Engineer: The target is an archaeal NYN domain-containing protein: MKKFINIEKHNITKKMINSKPKNRYQNNYSIGTFTDYLNLEFGVSDYCSGYHFDYTIIDMYLGSMGSIKISKAYAPWSKFRVAAEKISHFKVELIEAHEKKDNMDVQMAVDMIDTLYRHPEINLYVVISGDIDFAYAIRKIKQNRDVKVLLISEENSLNQKYHRIVDKVVSYQRLMRLYWM

The starting design is a 94-residue minibinder: MTYKEALLKYVEEVMEVVKDSPEAQKILKRMYDIVKNSKKISKKEKKELYELARQVVRLHPLAQMAVDDLLEATDVVTRIQREAEANGDDDYDR

Co-folded model of the target and the binder:
Amino acid sequence: MKKFINIEKHNITKKMINSKPKNRYQNNYSIGTFTDYLNLEFGVSDYCSGYHFDYTIIDMYLGSMGSIKISKAYAPWSKFRVAAEKISHFKVELIEAHEKKDNMDVQMAVDMIDTLYRHPEINLYVVISGDIDFAYAIRKIKQNRDVKVLLISEENSLNQKYHRIVDKVVSYQRLMRLYWM
Amino acid sequence: MTYKEALLKYVEEVMEVVKDSPEAQKILKRMYDIVKNSKKISKKEKKELYELARQVVRLHPLAQMAVDDLLEATDVVTRIQREAEANGDDDYDR
């Protein structure tokens, strides 16, 4: 009796694993980082109660790959003062973002494109969110320049379309396992 | 190319990044042997791969992107192996 396999799911997954390893990693990128704080914070707290998004992990990861030239984080920081205090130690510009519909996403996407034109020295863009709303800005960045885009997301918040949009998707949970333990 | 062959290529990429470190090469040879010698990567073997990867990253932070690529590939392959095991499929690695 033959067992049946989902051939389409298997072929899609096999294509992902057979993507070439990134054998041309630089180690002196000029980095621009854009953080959707609440996306990560809510994902992490849902993953493990009592845990918070820890920017130390991000700083350690990116610091090994280059110099962070621009770093902006978007949240209603007036409501998250302890988190704002902690993240301010990392030379992150705190952008006050309303919790109104789509306002933060527009601010972040505009700032990413503004950075593309005002800071041509940046060759690695780091987007910290699983929300698909940034996909168009990311495609625009990659269309006009020979830059790489790294997306860091909490695993359960990640829109899977990003695997086809960015140069690398990084799981926050994998980074936690590498640094926390 | 099989999933095993793909994983071995990911290990080799990390080896190249830290080629000048005999200590890291020793750790990576152990990781290579785990992948090469396992028909299916067990939960215990996956835990060991993560531990060895942490040691490489602690020695050489430069390897972080290559190590993350390897661990992502490991996560994908082990998920495929568990799904195939649940379905009784011995031909999954084609």

What does the site look like?

Analyst: The binder's helix 4 lies against target Y61, K168, R174 and L178, a mix of hydrophobic and positively charged side chains. Helix 3 meets target R177, and helix 1 sits near target I17. All structures and binding changes here are computed predictions, not measurements.

Engineer: What does D69E+Y92L do?

Analyst: Predicted binding is weaker. D69, on helix 4, forms a salt bridge with target K168, while loop residue Y92 has no stable partner. The candidate cannot be placed reliably, so whether the longer glutamate keeps that bridge is unknown.

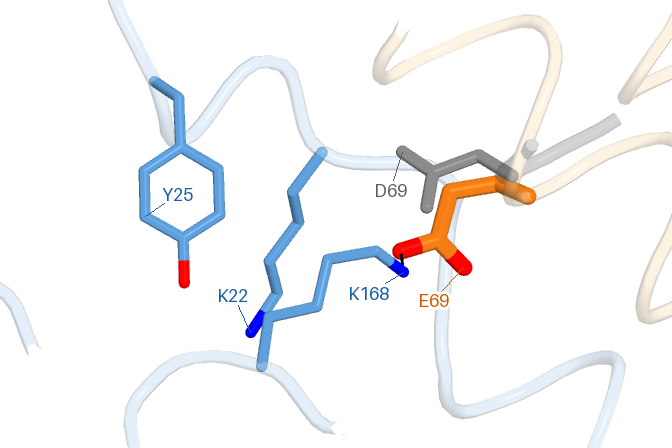
D69E is shown with the old side chain gray, the new one orange, and target K22, Y25 and K168 blue. The close-ups each come from a single predicted structure, whose polar contacts are dashed; the discussion ignores those that don't recur across predictions.

Engineer: And R54Q+Y92S?

Analyst: Predicted binding is much weaker. From helix 3, R54 hydrogen-bonds to the backbone of target R177 and rests against L178 and M181. Glutamine may lack the reach, but the new pose is uncertain and Y92 changes too.

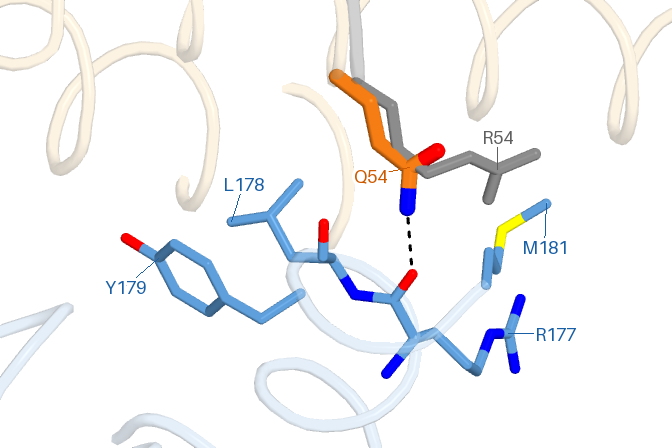
R54Q appears with target R177, L178 and M181.

Engineer: What about D69A+R94E?

Analyst: It gives much weaker predicted binding. Alanine cannot pair with target K168, and the terminal R94, which only grazes target K14, reverses charge. Losing the bridge is a plausible cause, though no dependable pose confirms it.

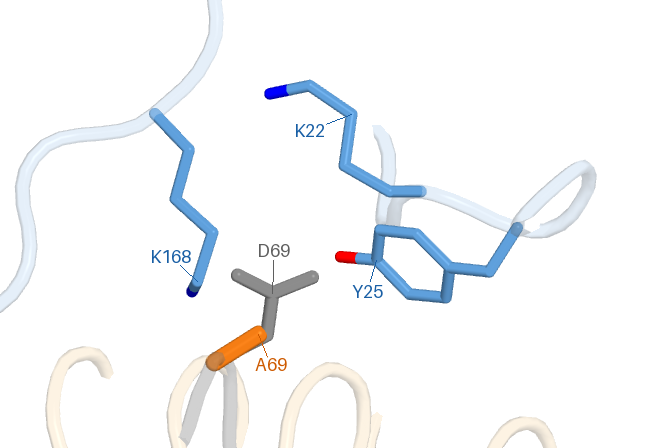
D69A is overlaid on the earlier pose near target Y25 and K168.

Engineer: How does D68M+R79Q fare?

Analyst: Predicted binding is much stronger, and this candidate becomes the baseline. On helix 4, D68 pairs with target K168 and R174; methionine instead nestles among Y61, R174, L175 and L178, which suggests a benefit from reaching that largely hydrophobic patch. However, R79 only brushes target T13, Q79 meets target I5, and the binder shifts, so neither swap earns sole credit.

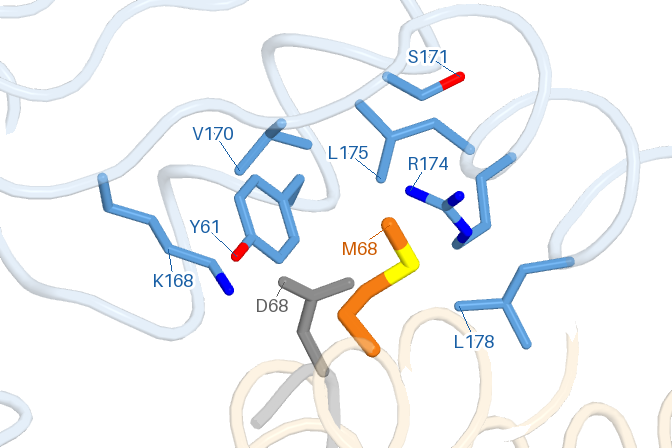
D68M is shown among target Y61, K168, R174, L175 and L178.

Engineer: From that baseline, Y10T+M68A?

Analyst: Much weaker predicted binding follows. Y10, on helix 1, touches target I12 and M16 and hydrogen-bonds to the I12 backbone. Shrinking both it and M68 probably strips packing from two patches, but the candidate's placement is unreliable.

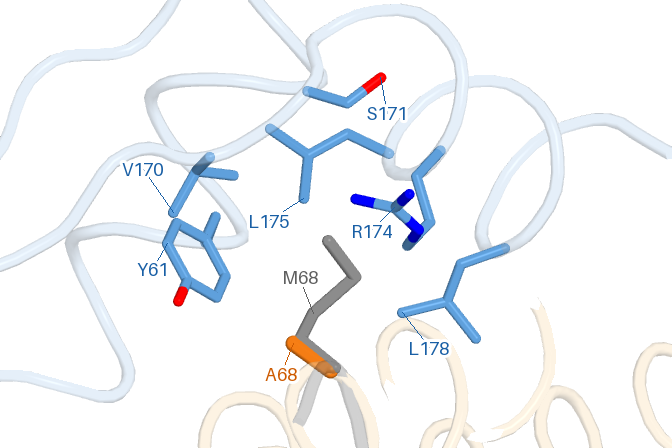
M68A is overlaid on the earlier pose beside target Y61, L175 and L178.

Engineer: What happens with Q64E+V76I?

Analyst: Predicted binding becomes much weaker. On helix 4, Q64 donates a hydrogen bond to the backbone of target M60, which glutamate cannot do, although it keeps target Y61 and Y179. The binder also moves: V76 lies against target E8, K9 and I12, whereas I76 merely skims T13 and M16.

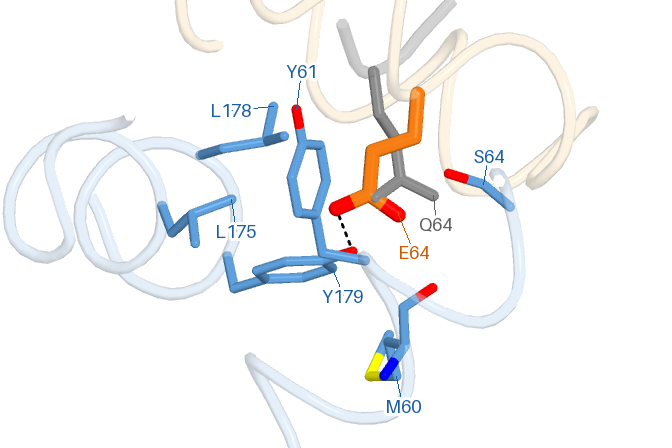
Q64E appears with target M60, Y61 and Y179.

Engineer: And Y50W+E72D?

Analyst: This pair is predicted to bind much more weakly. Tryptophan on helix 3 extends contact from target R177 to R174 and L178. On helix 4, the shorter aspartate trades bridges to target K15 and K168 for one to R174. The pose changes and binder M68 leaves target Y61, which may outweigh the added packing.

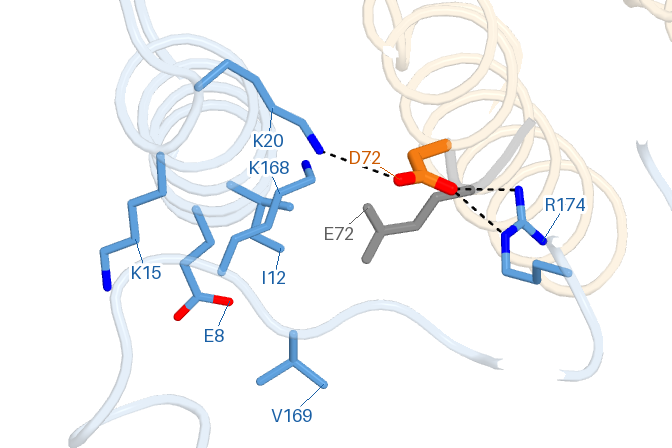
E72D is shown with target K15, K168 and R174.

Engineer: What comes of Y10F+Q64I?

Analyst: Predicted binding is weaker. Phenylalanine keeps target M16 but lacks the hydroxyl that bonds to I12. Isoleucine touches target Y61 and L178 but forfeits the bonds to M60 and Y179. Either swap could be responsible.

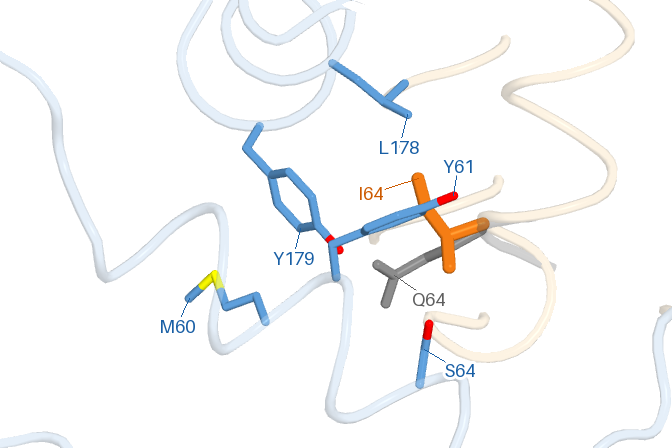
Q64I appears beside target M60, Y61, L178 and Y179.

Engineer: How about A6G+M65F?

Analyst: The prediction is much weaker binding. A6 hardly touches the target, but glycine may loosen helix 1. On helix 4, phenylalanine keeps the target's own M65 and exchanges target Y25 for Y61. The binder repositions, and its Y10 loses target I12 and M16.

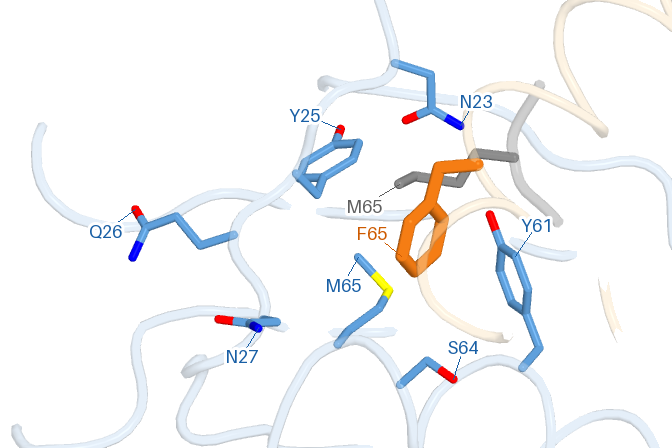
Binder M65F is shown with target Y25, Y61 and M65.

Engineer: And K47E+Q64A?

Analyst: Predicted binding is much stronger, so both swaps join the baseline. K47 on helix 3 has no steady partner, whereas glutamate forms a salt bridge with target R177. Alanine retains only target Y61, so glutamine's hydrogen bonds appear dispensable here. Its small size may let the neighbours settle, since binder V57 gains target Y179 and binder L62 gains target S64. The two swaps' contributions cannot be separated.

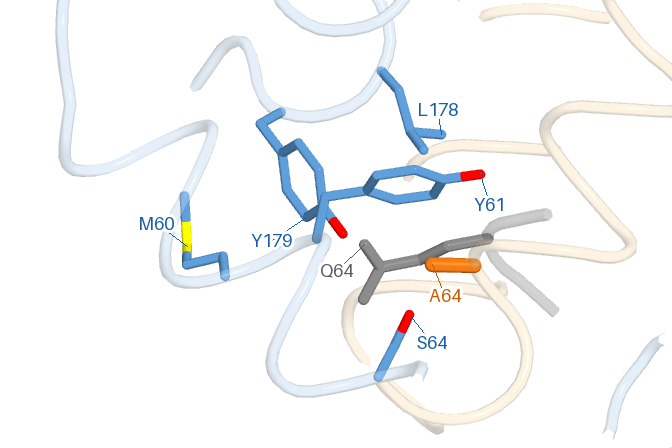
Q64A appears with target Y61, S64 and Y179.

Engineer: Building on that, A64V+E72M?

Analyst: Predicted binding turns weaker. Valine still touches target Y61, but binder M65 and M68 lose that ring, perhaps through crowding. M72 keeps target R174 and adds M16, while giving up the bridge to K168.

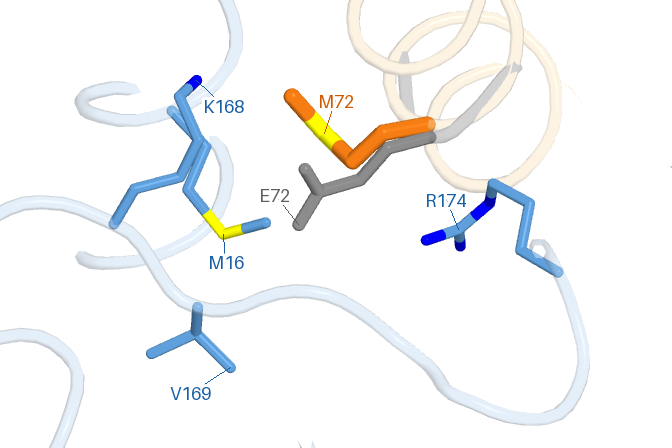
E72M is shown with target M16, K168 and R174.

Engineer: What does Y10L+A64G give?

Analyst: Much weaker predicted binding. In the baseline, Y10 leans on target M16 and A64 on target Y61. Leucine removes an aromatic ring, and glycine removes a methyl group and may destabilize helix 4. Without a trustworthy pose, these explanations stay tentative.

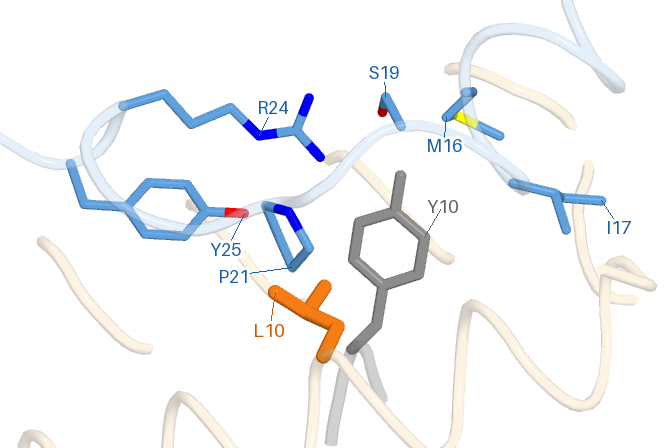
Y10L is overlaid on the earlier pose near target M16 and I17.

Engineer: And M68I+A73S?

Analyst: Binding is predicted to be much weaker. Branched isoleucine may fit poorly where methionine extends toward target Y61 and L175. A73 has no lasting target contact, though serine could unsettle helix 4. No reliable pose emerges to distinguish these possibilities.

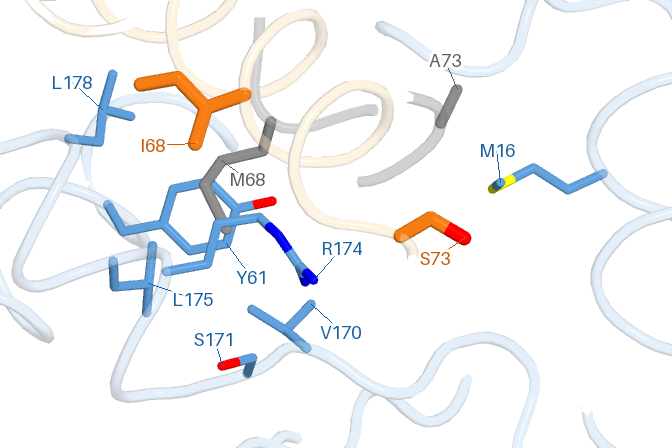
M68I+A73S is overlaid on the earlier pose with target M16, Y61 and L175.

Engineer: How does M65V+E72I compare?

Analyst: It is weaker in predicted binding. Valine keeps methionine's partners, target Y25, Y61 and M65. Isoleucine stays against target R174 but cannot bridge to K168, so the lost charge is a reasonable suspect.

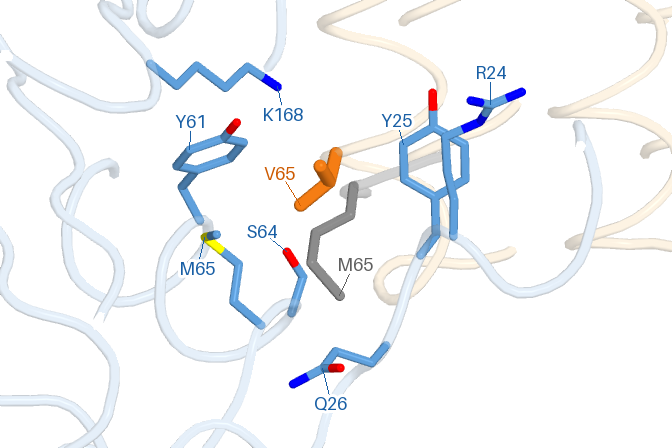
Binder M65V appears with target Y25, Y61 and M65.

Engineer: What about M65D+M68E?

Analyst: Predicted binding is essentially unchanged, and the baseline keeps both methionines. D65 hydrogen-bonds to target Y61 and pairs with K168. E68 loses target L175 and L178, but still reaches Y61 and bridges to K168 and R174. Binder E72 loses its own bridge, so gains and losses may cancel. Position 68 seems to tolerate charge on a sufficiently long side chain.

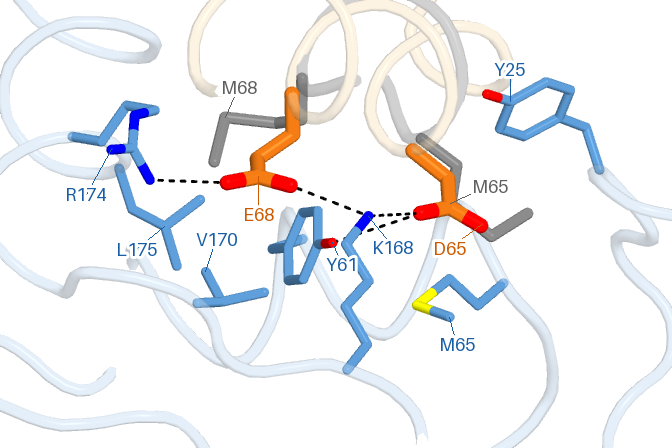
M65D+M68E is shown with target Y61, K168 and R174.

Engineer: And Y10T+E72S?

Analyst: Predicted binding comes out much weaker. Threonine loses target M16, while serine loses target K168 and scarcely reaches R174. The binder shifts and the bridge from E47 to target R177 breaks, suggesting that the larger side chains help hold its orientation.

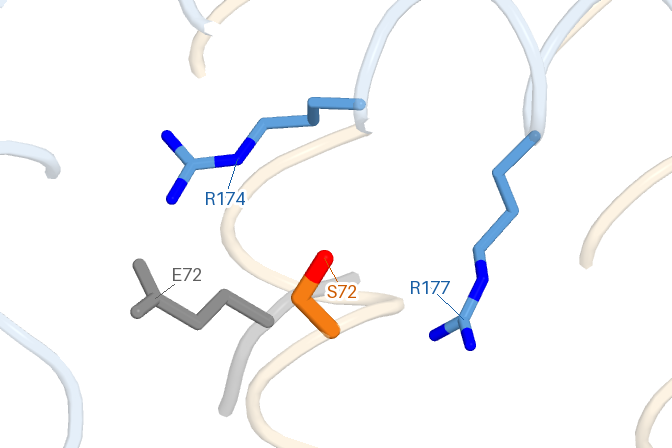
E72S appears near target R174 and R177, with the old binder overlaid on the new pose.

Engineer: What happens with D75G+N87R?

Analyst: Predicted binding is weaker. Glycine removes D75's salt bridge to target R174 and may make helix 4 more flexible. Position 87, further along that helix, has no steady target contact with either side chain.

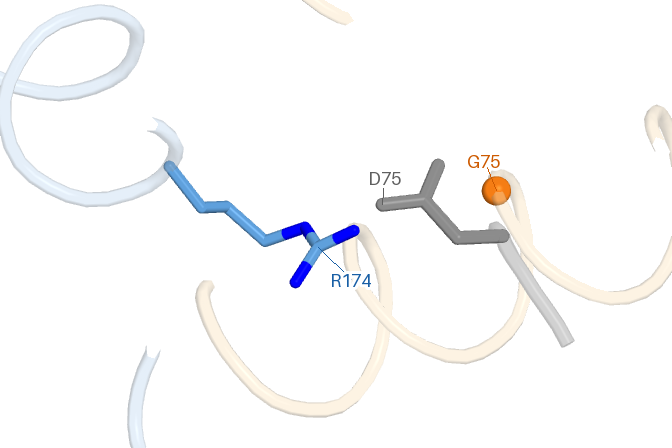
D75G is shown beside target R174.

Engineer: Which design comes out best overall?

Analyst: The one carrying K47E+Q64A+D68M+R79Q, with much stronger predicted binding than the start and a confidently modelled interface: MTYKEALLKYVEEVMEVVKDSPEAQKILKRMYDIVKNSKKISKKEKEELYELARQVVRLHPLAAMAVMDLLEATDVVTQIQREAEANGDDDYDR

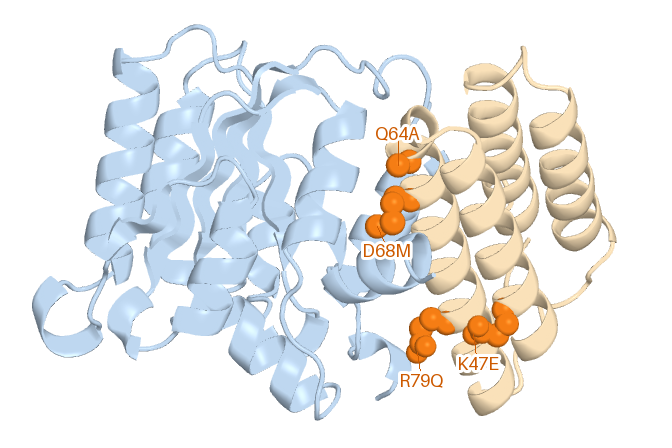
The final complex shows the target in pale blue and the binder in pale orange, with side chains changed from the start as orange spheres.

Engineer: So what does this target want from a binder?

Analyst: The predictions favor close packing around target Y61 and L178, bordered by acidic binder residues. That means a long, unbranched side chain at binder position 68: methionine, or glutamate when paired with D65. Otherwise 65 stays methionine, with a small alanine at 64. Around them, E47 pairs with target R177, D69 and E72 with target K168, and D75 with target R174. Binder Y10 covers target M16, and R54 reaches the backbone of target R177.

Because the swaps come in pairs, single-position lessons are inferences. Still, the predictions argue against shortening or branching 68, putting bulk at 64, shrinking Y10 or R54, removing the acids at 69, 72 or 75, and placing glycine in the interface helices.